Student: The target is a GGDEF domain-containing protein from Betaproteobacteria.

Target sequence: MNQSLEALMASMRRALRDEILPELQSEHARSQLAGVLDVLGKVERMVVWSPDVIREQLDLLEDCLSQAANLIAAAGHVAPEGLADAAPARRETQTALQTALAGAERRFALLTDWLFSPPTGFSAHLSDELHALQRTTLRNTLKAQRRLVSSADFSSMTAPGQSPGAKGDSE

Starting binder: SYEYYFRRIIELVVEPPDDEEDEEDRAYIVSYLMDRLLKQLQKMPPAERKQAIQEFEQQLRAAAARNGDVDEELKEEVLRKLR

This is the structural model for those sequences.
């Protein structure tokens, strides 16, 4: 679900590592580029795994899955097993949020795969509704990712080449 | 058959985007749907898979020929993924 941002960051890191790093002749220049690659990796983790972005994507996916389950049931069909599984209740830690998001993403893929081979009597109207819901959800999760990139909080990062322990404690 | 997914992907390719953001959104959505489609097609016997891919390609090209506002780059990306 974070494919466009993650792919962009991965592409930038690959270009720097594979195309630019080998062309650098100076040990100092290679050391500086390694620092840049480390910072980019940290930024990628912060943007992709921000608790706010995870929560927003999780809410969007869970709303989609709930509506899809209701539409399928209202049409008289049996939803695929696991589609309506409850999301984990705990969402207070980074790990709990990531686990919940991964589960919701798995359930969304289950819905997508189920739409490839729908049951007998699956109407075109229900198909149109479920695909519209899917498209809207994908678009909104991407927008959530883009919003965070546009307002990413880089102030939480340690600047490369700066000593993080230089500050004195004073009253 | 997989006609609903074929139709959805084809619609995203042949319908004009509302703006530049919608154009990027369509590419993202198509990439997700194609990834799921290809994974499902891999579960089919090879002959059936080949026939499904040929049918999808034929439908995409026919829809593109009927429409004047086709996103040619997205169309070629979809065709490349089938190969």
């Amino acid at each position: 679900m974070n494919q466009s941002l993650e792919a962009l960051m991965a592409s930038m890191r690959r270009a720097l590592r594979d195309e630019i790093l080998p062309e650098l002749q100076s040990e100092h220049a290679r050391s500086q580029l390694a620092g840049v690659l480390d910072v980019l990796g940290k930024v990628e983790r912060m943007v992709v795994w921000s608790p706010d972005v995870i929560r927003e994507q999780l809410d969007l996916l869970e709303d989609c899955l709930s509506q899809a389950a209701n539409l399928i049931a209202a049409a008289g069909h049996v939803a695929p097993e696991g589609l309506a599984d409850a999301a984990p209740a705990r969402r207070e830690t980074q790990t709990a949020l990531q686990t919940a998001l991964a589960g919701a993403e798995r359930r969304f893929a289950l819905l997508t795969d189920w739409l490839f081979s729908p049951p007998t009597g699956f109407s075109a109207h229900l198909s149109d509704e479920l695909h519209a819901l899917q498209r809207t959800t994908l678009r909104n999760t991407l927008k959530a990712q883009r919003r965070l990139v546009s307002s990413a909080d880089f102030s939480s990062m340690t600047a490369p080449g700066q000593s993080p322990g230089a500050k004195g404690d004073s009253e | 058959s997989y006609e609903y997914y074929f139709r959805r992907i084809i619609e995203l390719v042949v319908e004009p985007p509302d703006d530049e953001e919608d154009e990027e959104d369509r590419a993202y959505i198509v990439s997700y749907l194609m990834d799921r489609l290809l994974k499902q097609l891999q579960k089919m016997p090879p002959a059936e898979r080949k026939q499904a891919i040929q049918e999808f390609e034929q439908q995409l090209r026919a829809a593109a020929a009927r429409n004047g506002d086709v996103d040619e780059e997205l169309k070629e990306e979809v065709l490349r993924k089938l190969r």

All structures and outcomes here are computed predictions rather than measurements, so real binding may differ.

Round one swaps the binder's Y to H at position 28 and Y to F at position 32. What happens?

Tutor: Y28 hydrogen-bonds to the target's M1 backbone and touches Q3, L138 and L142; Y32 rests on target F108, T112 and L138. Predicted binding is far weaker, with no reliable bound arrangement. Either tyrosine may be important. The starting design remains our reference, the best so far.

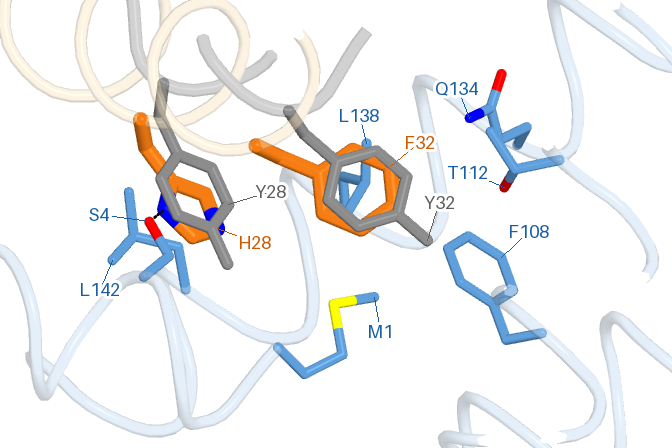
Binder swaps Y to H at 28 and Y to F at 32, old side chains gray and new orange, with target F108, T112, L138 and L142 in blue. In every panel, a dashed line is a polar contact in that particular model; some don't hold up in repeat predictions, and the text doesn't count them.

Student: What about E to N at position 24 and R to K at position 36?

Tutor: E24 forms a salt bridge with target R146; R36 forms one with target D113 and touches T112 and F116. The variant ranks far worse and cannot be placed confidently. Losing the acid or arginine's reach could be responsible.

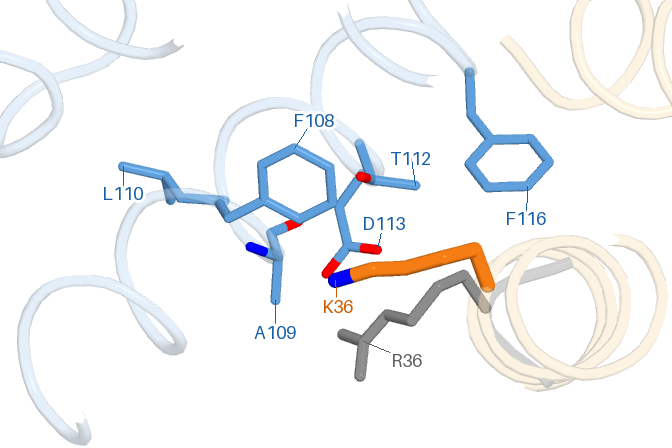
R to K at binder position 36, overlaid on the reference pose near target T112, D113 and F116.

Student: And Y to L at position 4 with Y to N at position 32?

Tutor: Y4 touches target S127 and H131, while Y32 covers the target's F108 patch. This is far inferior by the score, and its placement is uncertain. Small, polar asparagine plausibly suits that greasy patch poorly.

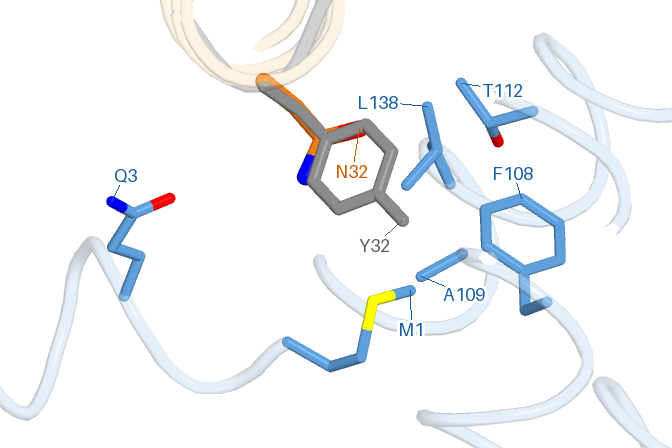
Y to N at binder position 32, overlaid on the reference pose near target F108, T112 and L138.

Student: Round four has Y to F at position 4, D to K at position 25 and R to M at position 36.

Tutor: Y4 lies against target H131, D25 pairs with target R139 and R146, and R36 with target D113. We expect a much weaker binder. No dependable pose emerges, but lysine facing those arginines is a reasonable suspect.

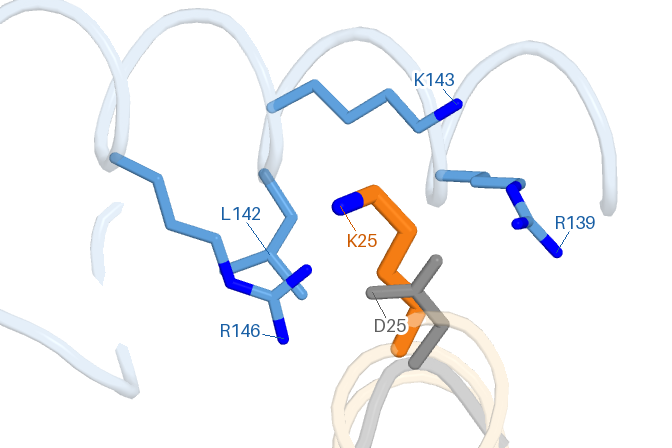
D to K at binder position 25, overlaid on the reference pose near target R139, K143 and R146.

Student: How about S to T at position 1, R to M at position 8 and L to F at position 12?

Tutor: S1 grazes target F116, R8 pairs with target D128 and touches H131, and L12 meets target R135. It ranks far worse. Without a trustworthy pose, the cause stays open.

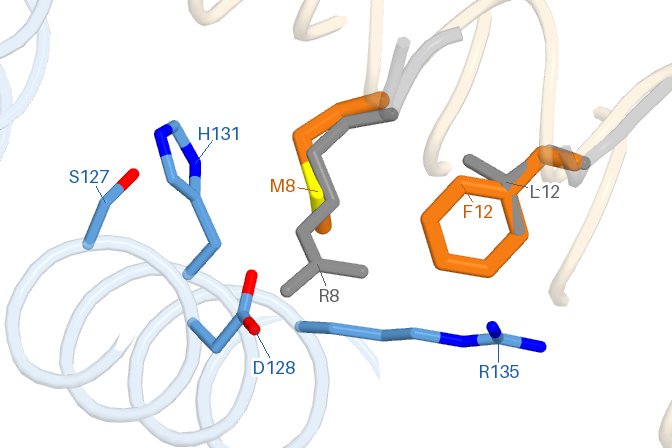
Binder swaps R to M at 8 and L to F at 12, near target D128, H131 and R135.

Student: Next is R to T at position 8 with L to Y at position 33.

Tutor: R8 has that bridge to target D128, while L33, in the second helix, only brushes target T112, F116 and Q134. Predicted binding is stronger, and both swaps enter the reference. T8 makes little contact, but Y33 presses against target T112 and R135 and hydrogen-bonds to the H131 backbone. A longer side chain with a polar tip probably uses this space better, though neither swap is tested alone.

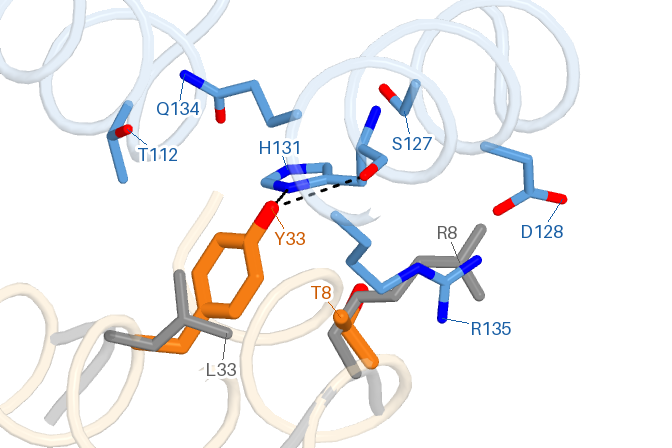
Binder swaps L to Y at 33 and R to T at 8, near target T112, D128, H131 and R135.

Student: What of E to R at position 11 and I to V at position 29?

Tutor: E11 has no lasting partner; I29 sits against target R135 and L138. The pair ranks worse. R11 stays unengaged and V29 keeps the same neighbors, but binder E21 loses its bridge to target R146 as binder D22 gains one. Valine may fill the space less snugly.

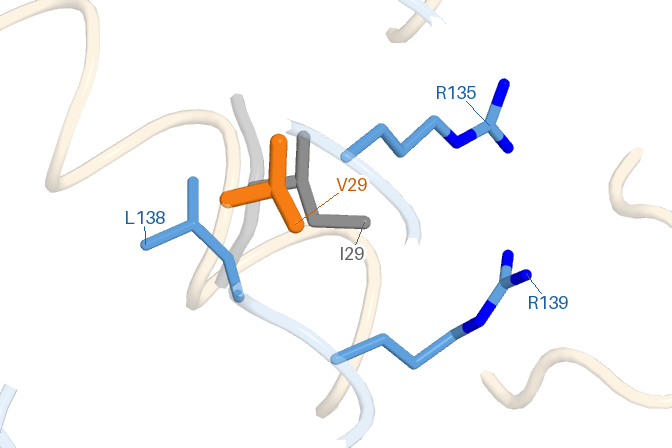
I to V at binder position 29, beside target R135, L138 and R139.

Student: Then L to E at position 12 and Y to I at position 32?

Tutor: L12 skims target R135. Y32 covers target F108, T112 and L138, now also hydrogen-bonding to T112. Predicted binding is much weaker. E12 gains salt bridges to target R135 and R139, but I32 retains only target L138, suggesting that the new charge pairs cannot replace the ring's coverage.

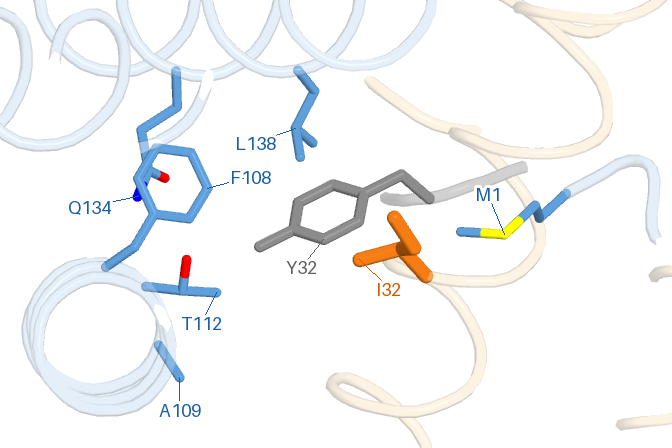
Y to I at binder position 32, beside target F108, T112 and L138.

Student: Round nine brings E to M at position 21 and R to A at position 36.

Tutor: Loop residue E21 pairs with target R146; R36 pairs with target D113 and touches A109 and T112. The result is inferior by the score. M21 leans on target R139, and A36 hardly reaches anything. Binder D22 and K39 take over the salt bridges, apparently without fully compensating.

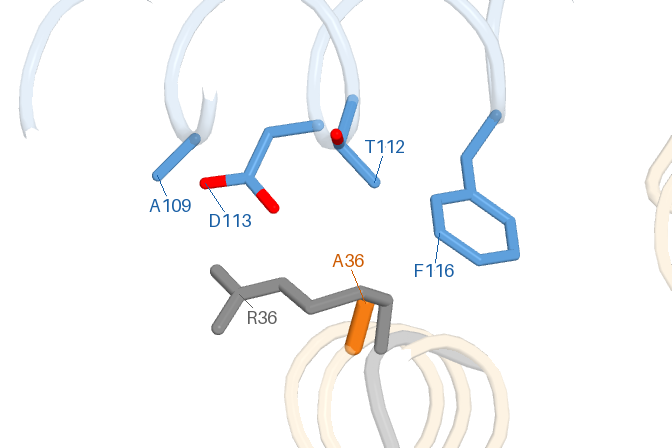
R to A at binder position 36, near target A109, T112 and D113.

Student: And L to A at position 12 with R to F at position 36?

Tutor: L12 has only its light touch on target R135, and R36 its bridge to target D113. This is expected to be a weaker binder. A12 finds no partner. F36 lies on target T112, D113 and F116 but cannot pair with the acid, and binder L37 loses target F116; either loss could matter.

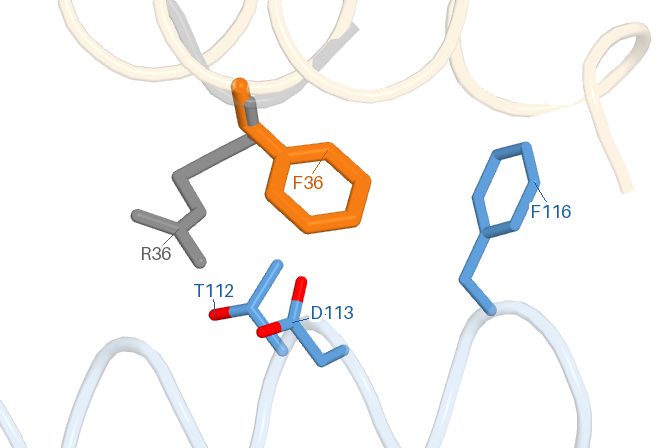
R to F at binder position 36 near target T112, D113 and F116, with the old binder overlaid on the new pose.

Student: What follows from S to N at position 1 and Q to E at position 40?

Tutor: Both meet target F116, S1 through a backbone hydrogen bond and Q40 by packing. The design ranks worse. N1 bonds backbone to backbone with target L115 and F116. E40 keeps its packing but puts negative charge near target D113, so repulsion is a likely cost.

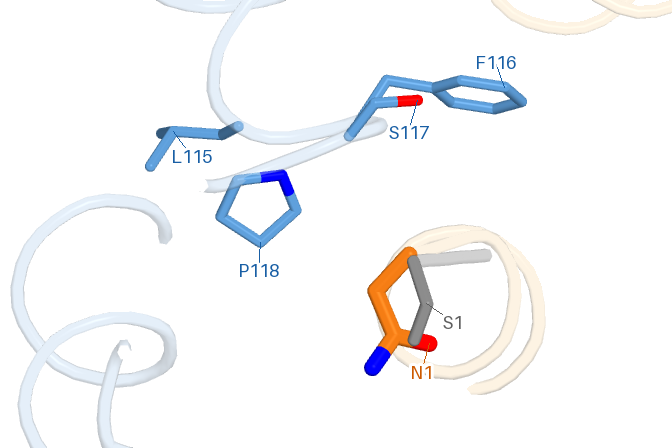
S to N at binder position 1, beside target L115, F116 and S117.

Student: Suppose we take I to P at position 29 and L to V at position 37.

Tutor: I29 contacts target R135 and L138, and L37 target F116. Predicted binding is far weaker, with no convincing pose. Proline disrupts helical hydrogen bonding and valine favors helices less than leucine, so the second helix may suffer.

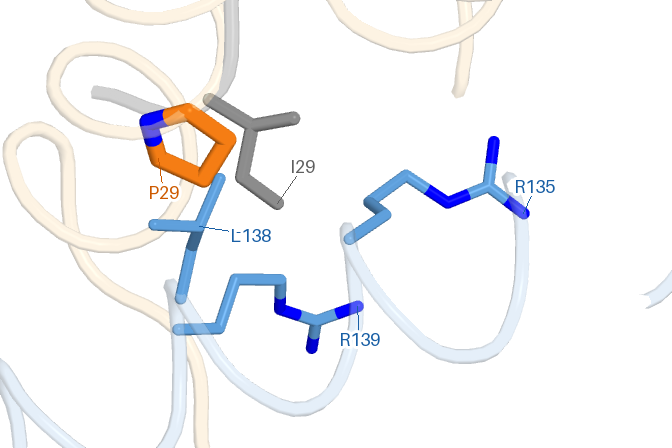
I to P at binder position 29, near target R135, L138 and R139.

Student: How do Y to L at position 33 and R to Q at position 36 fare?

Tutor: Y33 bonds to the target's H131 backbone, and R36 pairs with target D113. The variant is far inferior by the score. L33 has no persistent contact, and Q36 merely grazes target A109 and T112. Giving up both polar anchors probably explains it.

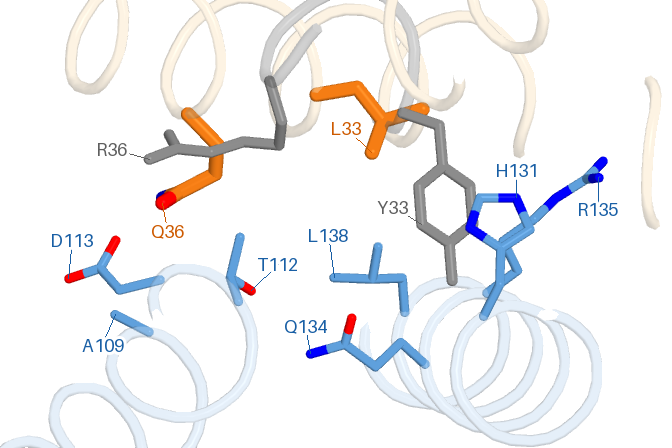
Binder swaps R to Q at 36 and Y to L at 33, near target T112, D113 and H131.

Student: Round fourteen pairs Y to L at position 4 with D to R at position 18.

Tutor: Y4, in the first helix, touches target S127 and H131; loop residue D18 has no regular partner. This ranks far better and becomes the reference. L4 settles on target F116, R18 stays free, and binder Y33 gains a hydrogen bond to target Q134. Leucine against an aromatic ring may seat the helix better, though R18 could contribute. The same leucine appears in round three, which points suspicion there toward N32.

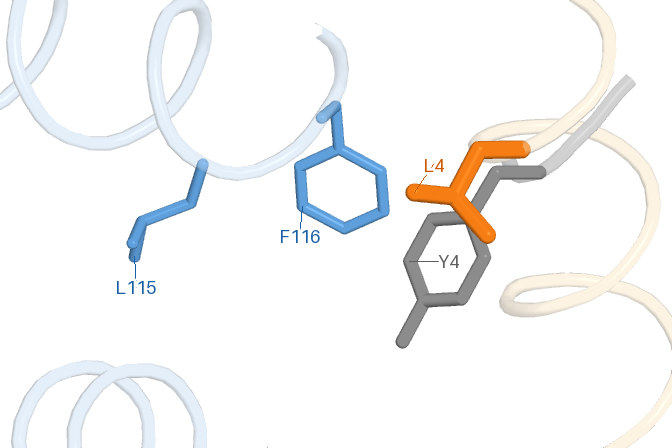
Y to L at binder position 4 near target L115 and F116, with the old binder overlaid on the new pose.

Student: What about S to G at position 1, D to E at position 25 and Q to E at position 54?

Tutor: S1 hydrogen-bonds to target F116 and S117, D25 touches target R139 and pairs with R146, and Q54 makes no lasting contact. Predicted binding is weaker. E25 bridges to target R139, K143 and R146, yet G1 loses serine's hydrogen bonds. A looser chain end may outweigh the gain.

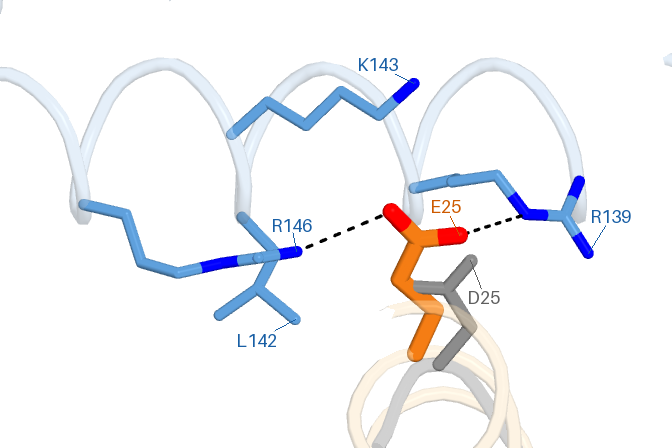
D to E at binder position 25, among target R139, L142, K143 and R146.

Student: And Y to W at position 5, Y to S at position 32 and Y to Q at position 33?

Tutor: All three touch target T112. Y5 also hydrogen-bonds to target D113, Y32 covers target F108 and L138, and Y33 bonds to target Q134 and R135. This ranks far worse and has no reliable placement. That fits a need for the ring at 32, although the other swaps may also hurt.

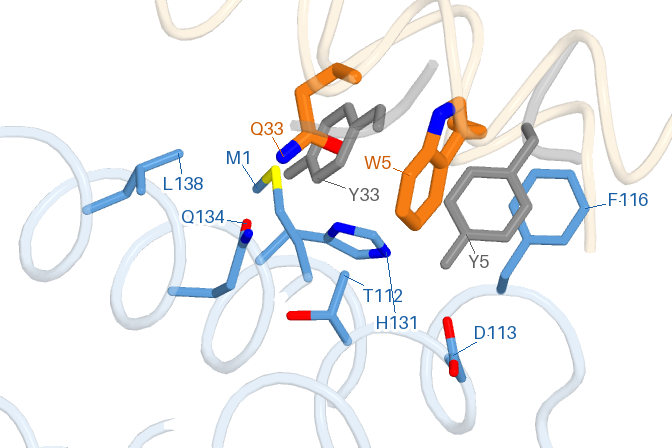
Binder swaps Y to W at 5 and Y to Q at 33, near target T112, D113, F116 and Q134.

Student: Next come R to E at position 7 and E to Q at position 15.

Tutor: Neither consistently touches the target in the reference. Predicted binding is about unchanged, so the reference stays. The pose shifts, but neither new residue engages, which may explain the indifference.

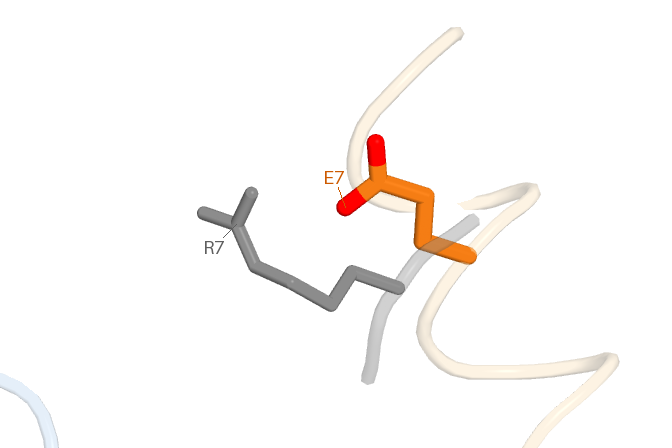
R to E at binder position 7, with no target residue near enough to draw.

Student: What happens with D to T at position 22, D to E at position 25 and Y to R at position 33?

Tutor: D22 lacks a steady partner, D25 meets target R139 and R146, and Y33 lies on target T112 and F116 while bonding to Q134 and R135. The variant is superior by the score, and all three swaps are kept. T22 stays free. E25 lies along target R139 and L142 and pairs with K143, while R33 hydrogen-bonds to target Q134 and the H131 backbone. Binder E21 gains a bridge to target R135, although binder R18 brings like charge close to it. Longer reach at 25 and 33 may help, but the credit cannot be divided.

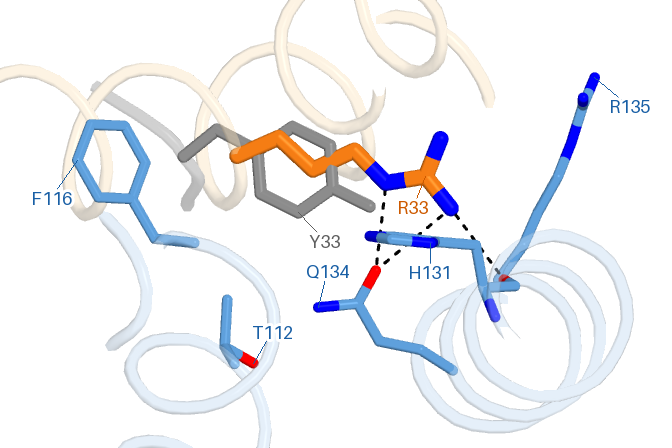
Y to R at binder position 33, near target H131, Q134 and R135.

Student: Which design comes out best overall?

Tutor: That one, which ranks far better than the start and has a confidently predicted interface. It carries L4, T8, R18, T22, E25 and R33.

Final binder: SYELYFRTIIELVVEPPRDEETEEERAYIVSYRMDRLLKQLQKMPPAERKQAIQEFEQQLRAAAARNGDVDEELKEEVLRKLR

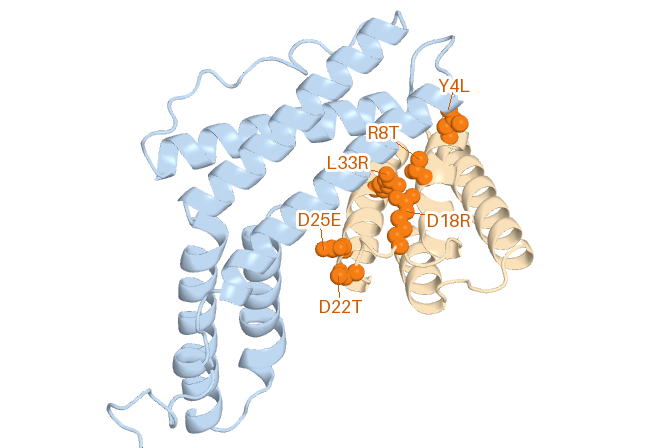
The final complex, with the target pale blue, the binder pale orange and side chains changed from the start as orange spheres.

Student: So what does this target want from a binder?

Tutor: The predictions favor a hydrophobic center. Binder Y28, I29 and Y32 cover target F108, T112, L138 and L142, while binder Y2, Y5, L37, Q40 and M44 surround target F116. Leucine appears to suit position 4, ending up against target F122 and A124.

They also favor a long hydrogen-bonding side chain at 33, tyrosine or arginine, reaching target H131 or Q134, and arginine at 36 facing target D113. Acids at 21, 24 and 25 complement the target's basic stretch of R135, R139, K143 and R146.

They disfavor replacing binder Y32 or R36, shrinking 29 or putting proline there, lysine at 25 and an acid at 40. Each of these lessons is inferred from combined swaps, and added salt bridges do not guarantee stronger predicted binding.